Target, 2-isopropylmalate synthase from Euryarchaeota: MDAVINAIRRAVSACAEDVILEEYHVDAVTGGTDALVEVRVKLSKEGKSITASGARTDIIMASVEAVMNGLNRLIREE

Starting antibody Fv, numbered sequentially along each chain: VH: EVQLLQSGAELVRPGALVKLSCKASGFTFTKLYFHWVKQRPEQGLEWFGWIRPSKGRTIYDPKFQGKASITADTSSNTAYLQLSSLTSEDTAVYYCAGSRTTERHLAYWGQGTSVTVSS VL: DVLMTQTPLSLPVSLGDQASISCRSSQSFVDLFGEFVLEWYLQKPGQSPKLLIYKGSNRFSGVPDRFSGSGSGTDFTLKISRVEAEDLGVYYCFQNLGSSSTFGGGTKLEIK

All structures and binding outcomes here are computed, not measured.

## Trial 1

With heavy-chain Y33I + R52I, the binder is predicted to grip the target worse. Both original residues pack against target E46, Y33 adding a hydrogen bond and R52 a salt bridge. The variant cannot be placed reliably, but isoleucine can make neither polar interaction, which probably explains the loss.

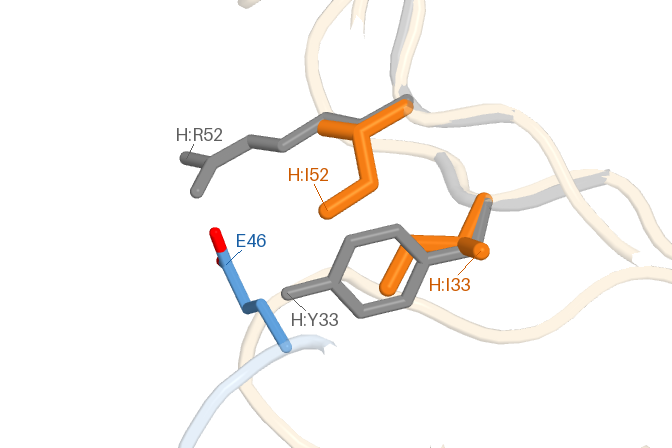
Heavy-chain Y33I + R52I overlaid on the earlier pose near target E46, with old side chains gray, new ones orange and target residues blue. These views use one predicted model apiece and draw its polar contacts as dashes; a bond that most other predictions lack is treated as absent in the text.

## Trial 2

Predicted binding after light-chain L32W + G98H is worse than that of the running best. L32 pairs its backbone with target V19 and rests against V19, V67 and L71, while G98 grazes target G47. The new pose is uncertain; either ring may be too bulky.

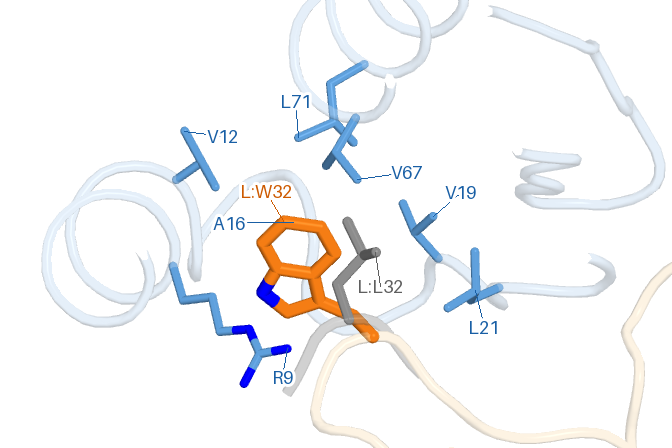
Light-chain L32W near target V19, L21, V67 and L71.

## Trial 3

Computed affinity following heavy-chain E103R + light-chain V30W is roughly maintained. E103 only brushes target D18, and V30 binds target L21 backbone to backbone, so neither side chain may matter much. Without a dependable pose, that reading is tentative.

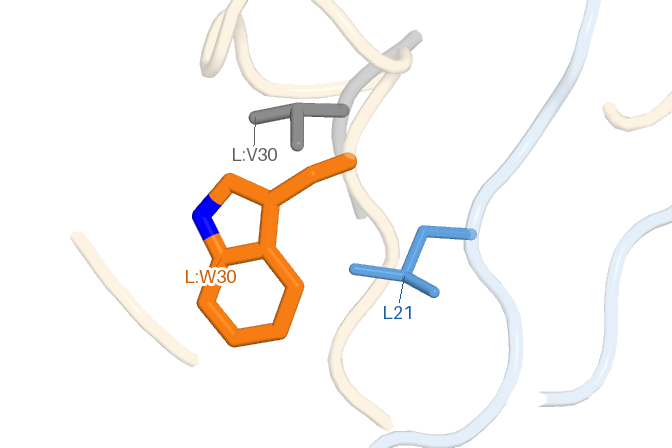
Light-chain V30W beside target L21.

## Trial 4

Against the running best, light-chain V30A + G34R + L97M likely loses on predicted binding. V30 bonds to the backbone of target L21, G34 skims target I5 and R9, and L97 skims target I20. An arginine near R9 could be repelled, though the variant's placement is unresolved. The starting design remains the running best.

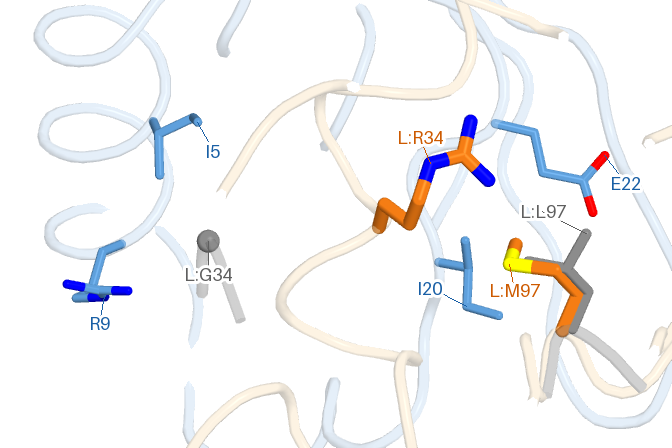
Light-chain G34R + L97M overlaid on the earlier pose near target I5, R9 and I20.

## Trial 5

Heavy-chain T102N + light-chain L32I is predicted to be strongly affinity-enhancing. Where T102 merely grazes target D18, N102 forms a backbone hydrogen bond with it, packs against target C15 and hydrogen-bonds to target K45. I32 keeps the backbone bond to target V19 and the packing against V19 and L71, but loses V67.

Elsewhere, heavy-chain Y33 bonds to target D18, light-chain F33 reaches target I8, and light-chain K55 forms a salt bridge with target E17. The pair seems to seat the binder more closely along this target loop, and both replacements carry forward.

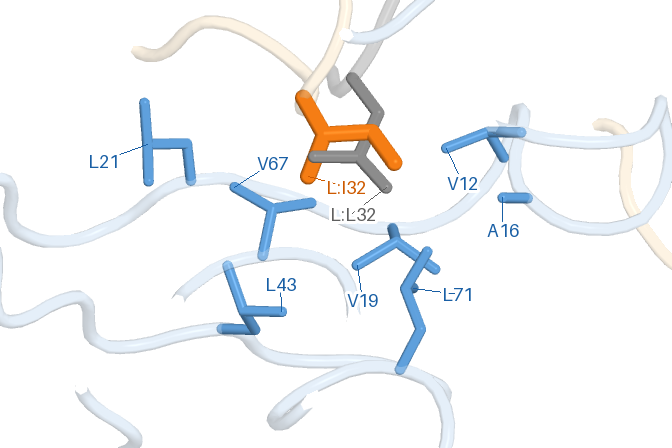
Light-chain L32I among target V19, L21, V67 and L71.

## Trial 6

The change is heavy-chain R57Y + light-chain I32L, and the modelled hold is much looser. Y57 trades arginine's hydrogen bond to the target E46 backbone for one to target K48, removing a like-charge pairing. L32 regains target V67. However, heavy-chain Y33 loses target D18, and heavy-chain R52 and K55 lose target E78. These losses may outweigh the local gains, and either replacement could be responsible.

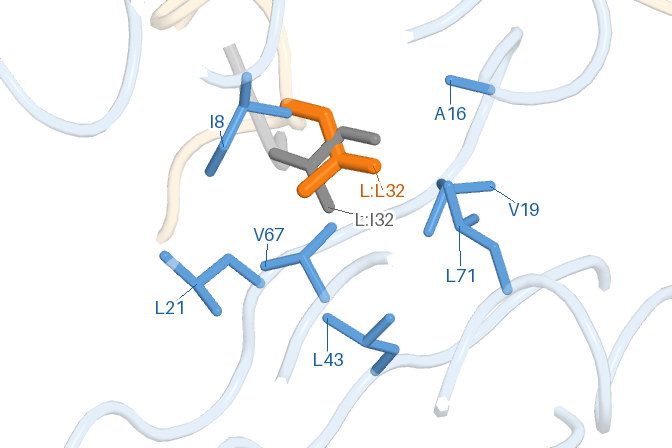
Light-chain I32L among target V19, V67 and L71.

## Trial 7

With heavy-chain N102D + light-chain E35D, the binder is expected to grip worse. D35 preserves the salt bridge to target R9. D102, though, gives up target C15, D18 and K45 and only brushes E17. A negative charge probably sits poorly beside the target's acidic E17 and D18.

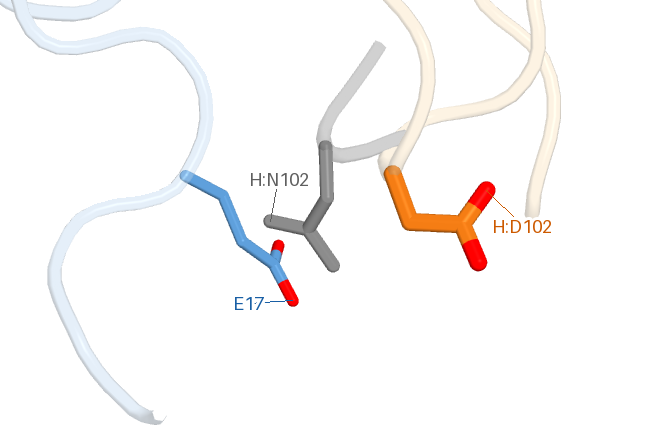
Heavy-chain N102D near target E17, with the old binder overlaid on the new pose.

## Trial 8

Predicted binding after light-chain F33L + E35R is on par with the running best. F33 covers target I8, R9, V12, A16 and E17, whereas the smaller leucine meets only I5 and E17. Position 35 switches its salt bridge from target R9 to E17, while light-chain K55 loses its own bridge to E17. Gains and losses may cancel, and neither replacement is kept.

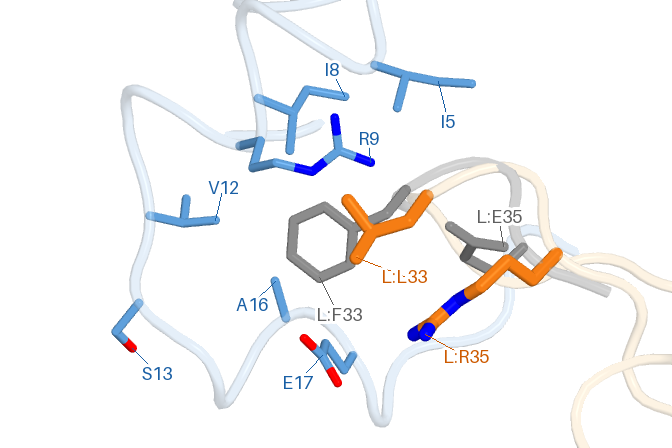
Light-chain F33L + E35R near target I5, I8, R9 and E17.

## Trial 9

Computed affinity following light-chain F29Y + E35N + L97P increases over the running best. Positions 29 and 97 pack against target I20 both before and after, and N35 gives up the salt bridge to target R9. Heavy-chain R57 gains a bridge to target E46, and light-chain I32 reaches target L21. The benefit may be indirect, perhaps through proline stiffening its loop. All three carry forward.

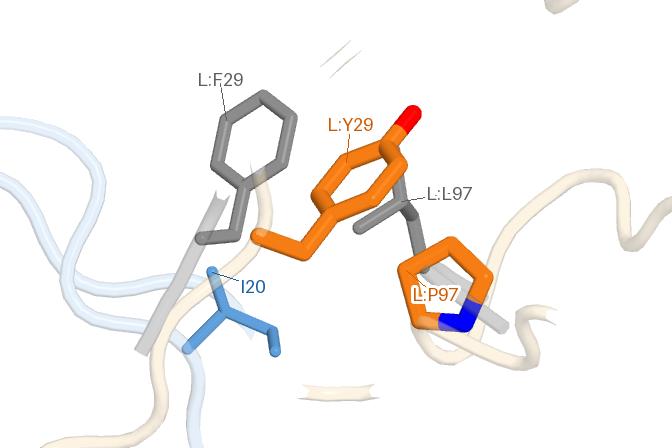
Light-chain F29Y + L97P beside target I20.

## Trial 10

Against the running best, heavy-chain W50V + R52H + R104W likely loses heavily on predicted binding. W50 packs against target E46, R52 bridges to target E46 and E78, and R104 contacts target D18 and I20. No trustworthy pose emerges, but removing both a broad ring and a positive charge beside E46 is plausibly costly.

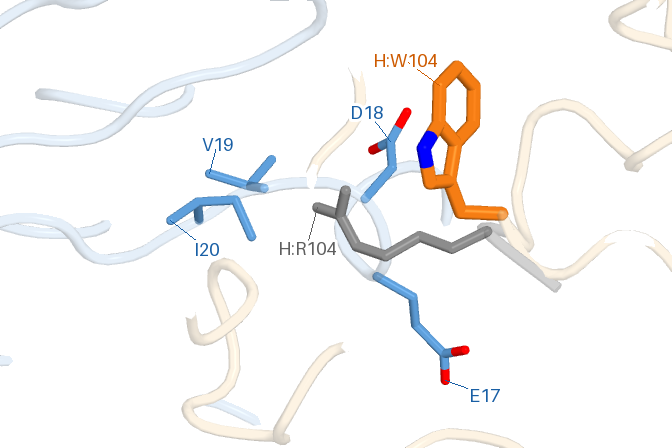
Heavy-chain R104W overlaid on the earlier pose near target D18 and I20.

## Trial 11

Heavy-chain Y33R + R104L is predicted to be affinity-enhancing. R33 turns tyrosine's hydrogen bonds to target D18 and E46 into salt bridges, a natural match for two neighbouring carboxylates. L104 still packs against D18, but loses arginine's bond to that backbone and its contact with target I20. Light-chain K55 adds a bond to the target E17 backbone. The new bridges are the likelier source of the gain, and both replacements carry forward.

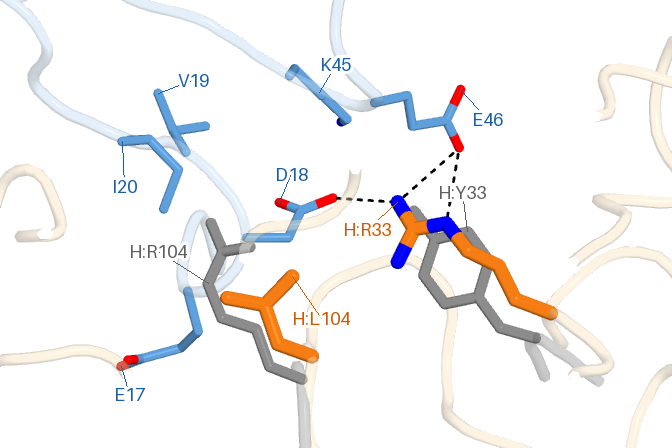
Heavy-chain Y33R + R104L near target D18, I20 and E46.

## Trial 12

The change is light-chain I32F + K55N, and the modelled hold is far looser. I32 sits against target V19 and L71, while K55 holds target E17 by a salt bridge and a hydrogen bond. The variant's pose is doubtful. Asparagine removes the charge, and phenylalanine, like tryptophan earlier, may overfill the hydrophobic site.

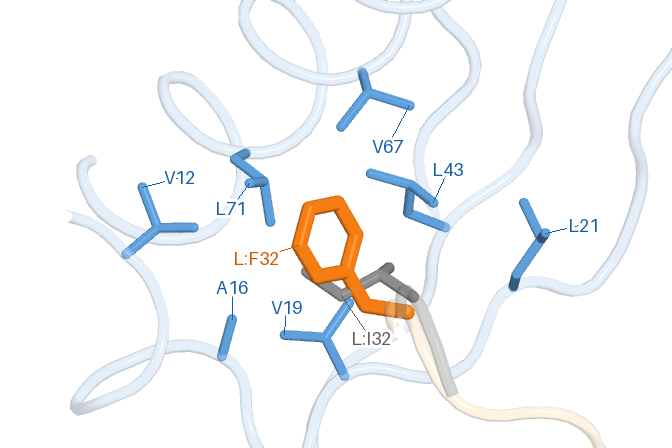
Light-chain I32F among target V19, L21, V67 and L71.

## Trial 13

With heavy-chain T101S + light-chain G98D, the binder is predicted to grip much worse. Position 101 stays peripheral. Unlike glycine, D98 packs against target I20, S44, K45 and E46 and hydrogen-bonds to the last three. These added contacts do not explain the drop; burying a carboxylate near E46 might.

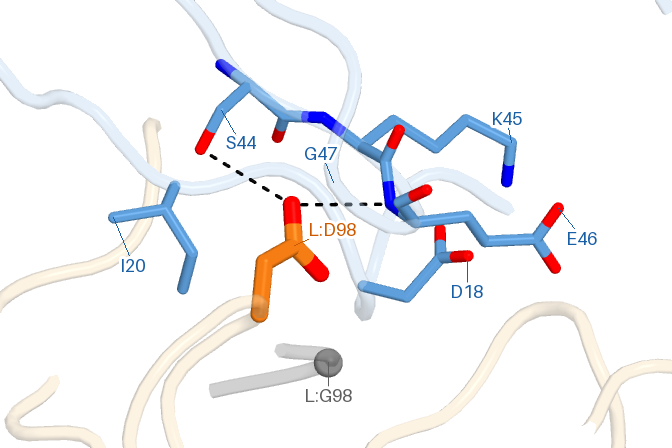
Light-chain G98D against target I20, S44, K45 and E46.

## Trial 14

Predicted binding after heavy-chain R33Y + N102T is far worse than that of the running best. Y33 keeps a hydrogen bond and packing with target E46, but both salt bridges vanish. T102 loses target C15 and the backbone bonds to target E17 and D18. The hold on this acidic region appears to weaken from both positions.

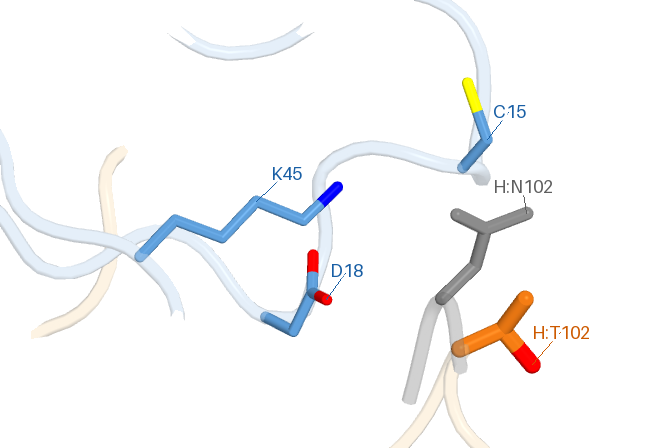
Heavy-chain N102T near target C15, D18 and K45.

## Trial 15

Computed affinity following light-chain P97S + G98R decreases sharply. S97 nearly loses target I20, which R98 now packs against, and heavy-chain R33 and R52 no longer pack against target E46. Histidine, aspartate and arginine at light-chain 98 have all appeared in losing variants, suggesting glycine suits this spot, though none is tested alone.

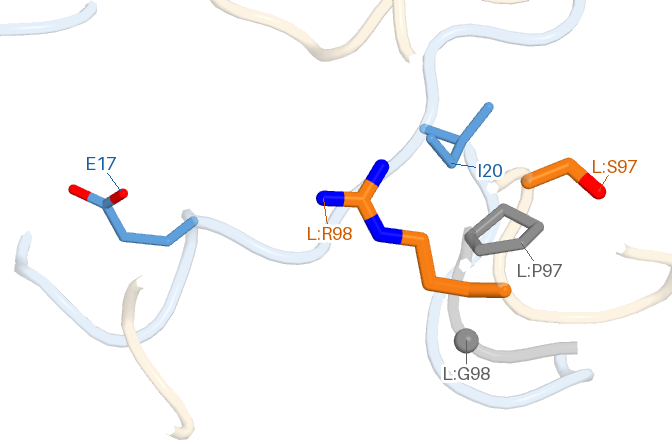
Light-chain P97S + G98R near target E17 and I20.

## Trial 16

Against the running best, heavy-chain T101H + E103K + light-chain K55A likely ties on predicted binding. H101, like threonine, only skims target D18. A55 lets go of target E17, while K103 forms a salt bridge with it that glutamate could not. One lysine seems to stand in for the other. The running best is unchanged.

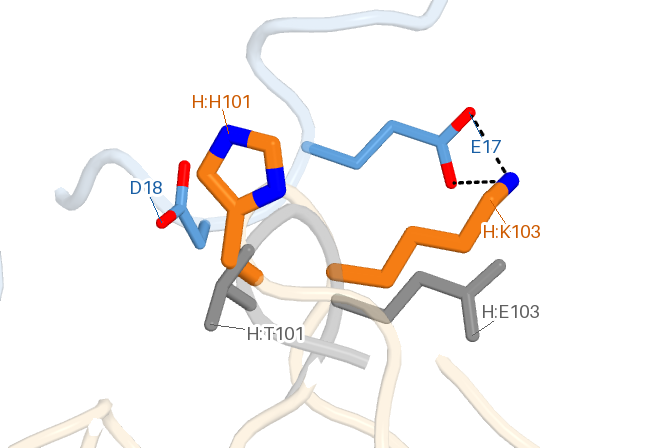
Heavy-chain T101H + E103K near target E17 and D18.

## Trial 17

Heavy-chain T101L + light-chain V30I + D31E is predicted to be strongly affinity-lowering. L101 loses threonine's faint contact with target D18, I30 keeps the backbone bond to target L21, and E31 brushes target E17 and V19 to L21. Light-chain K55 loses its bond to the E17 backbone. These modest shifts do not account well for so large a drop.

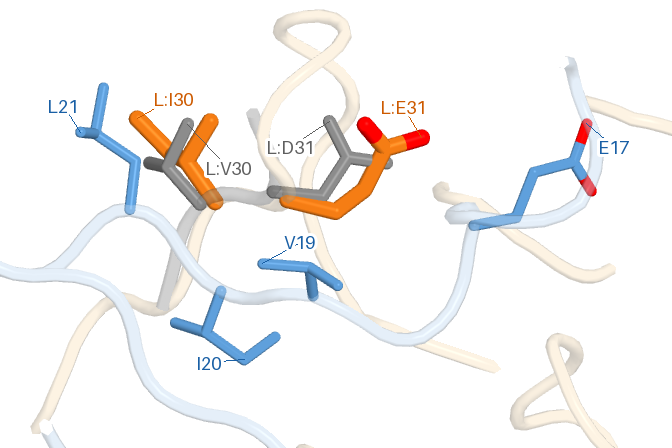
Light-chain V30I + D31E along target E17, V19, I20 and L21.

## Trial 18

The change is heavy-chain N102T + E103R, and the modelled hold is neither tighter nor looser. This time T102 retains target C15 and the backbone bonds to target E17 and D18, while R103 adds a salt bridge to E17. Asparagine is thus not essential here, which points toward R33Y as the main cost in trial 14, although R103 could be compensating. Neither replacement is kept.

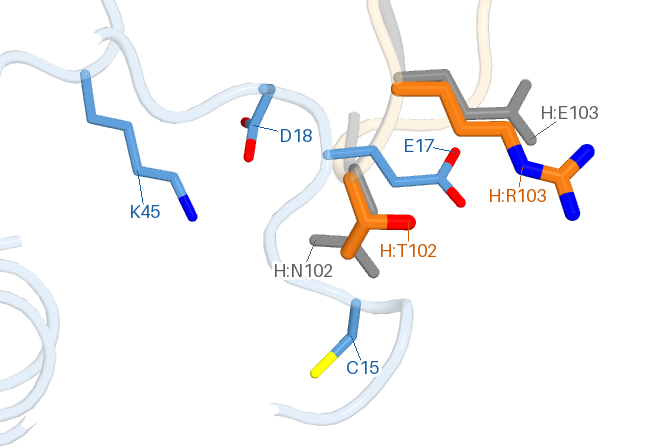
Heavy-chain N102T + E103R near target C15, E17 and D18.

## What the target wants

The overall best is the trial 11 design, predicted to bind far better than the start, with a confidently modelled interface. It carries heavy-chain Y33R + T102N + R104L and light-chain F29Y + L32I + E35N + L97P.

Final design: VH: EVQLLQSGAELVRPGALVKLSCKASGFTFTKLRFHWVKQRPEQGLEWFGWIRPSKGRTIYDPKFQGKASITADTSSNTAYLQLSSLTSEDTAVYYCAGSRTNELHLAYWGQGTSVTVSS VL: DVLMTQTPLSLPVSLGDQASISCRSSQSYVDIFGNFVLEWYLQKPGQSPKLLIYKGSNRFSGVPDRFSGSGSGTDFTLKISRVEAEDLGVYYCFQNPGSSSTFGGGTKLEIK

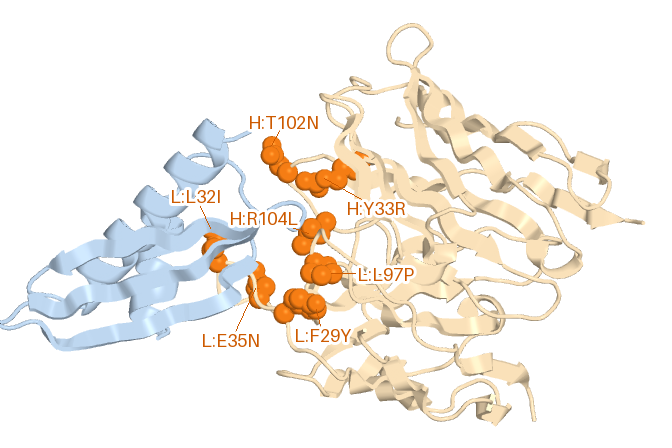
The final complex, with the target pale blue, the binder pale orange and side chains that differ from the start as orange spheres.

The predictions favor positive charge facing the target's acidic loops. Heavy-chain R33 bridges target D18 and E46, heavy-chain R52 and R57 also engage E46, and heavy-chain W50 packs against it. Target E17 suits a cationic partner, from light-chain K55 or apparently heavy-chain 103.

They also favor backbone pairing: a small, neutral residue at heavy-chain 102 against target E17 and D18, and light-chain V30 and I32 against target L21 and V19. Light-chain 32 does best as a compact aliphatic residue beside target V19 and L71. Light-chain F33 covers target I8, R9 and V12, and light-chain P97 rests on target I20.

They disfavor aromatic bulk at light-chain 32, aspartate at heavy-chain 102, replacing light-chain G98, and stripping positive charge from around target E46. Because every trial combines replacements, each of these preferences remains an inference.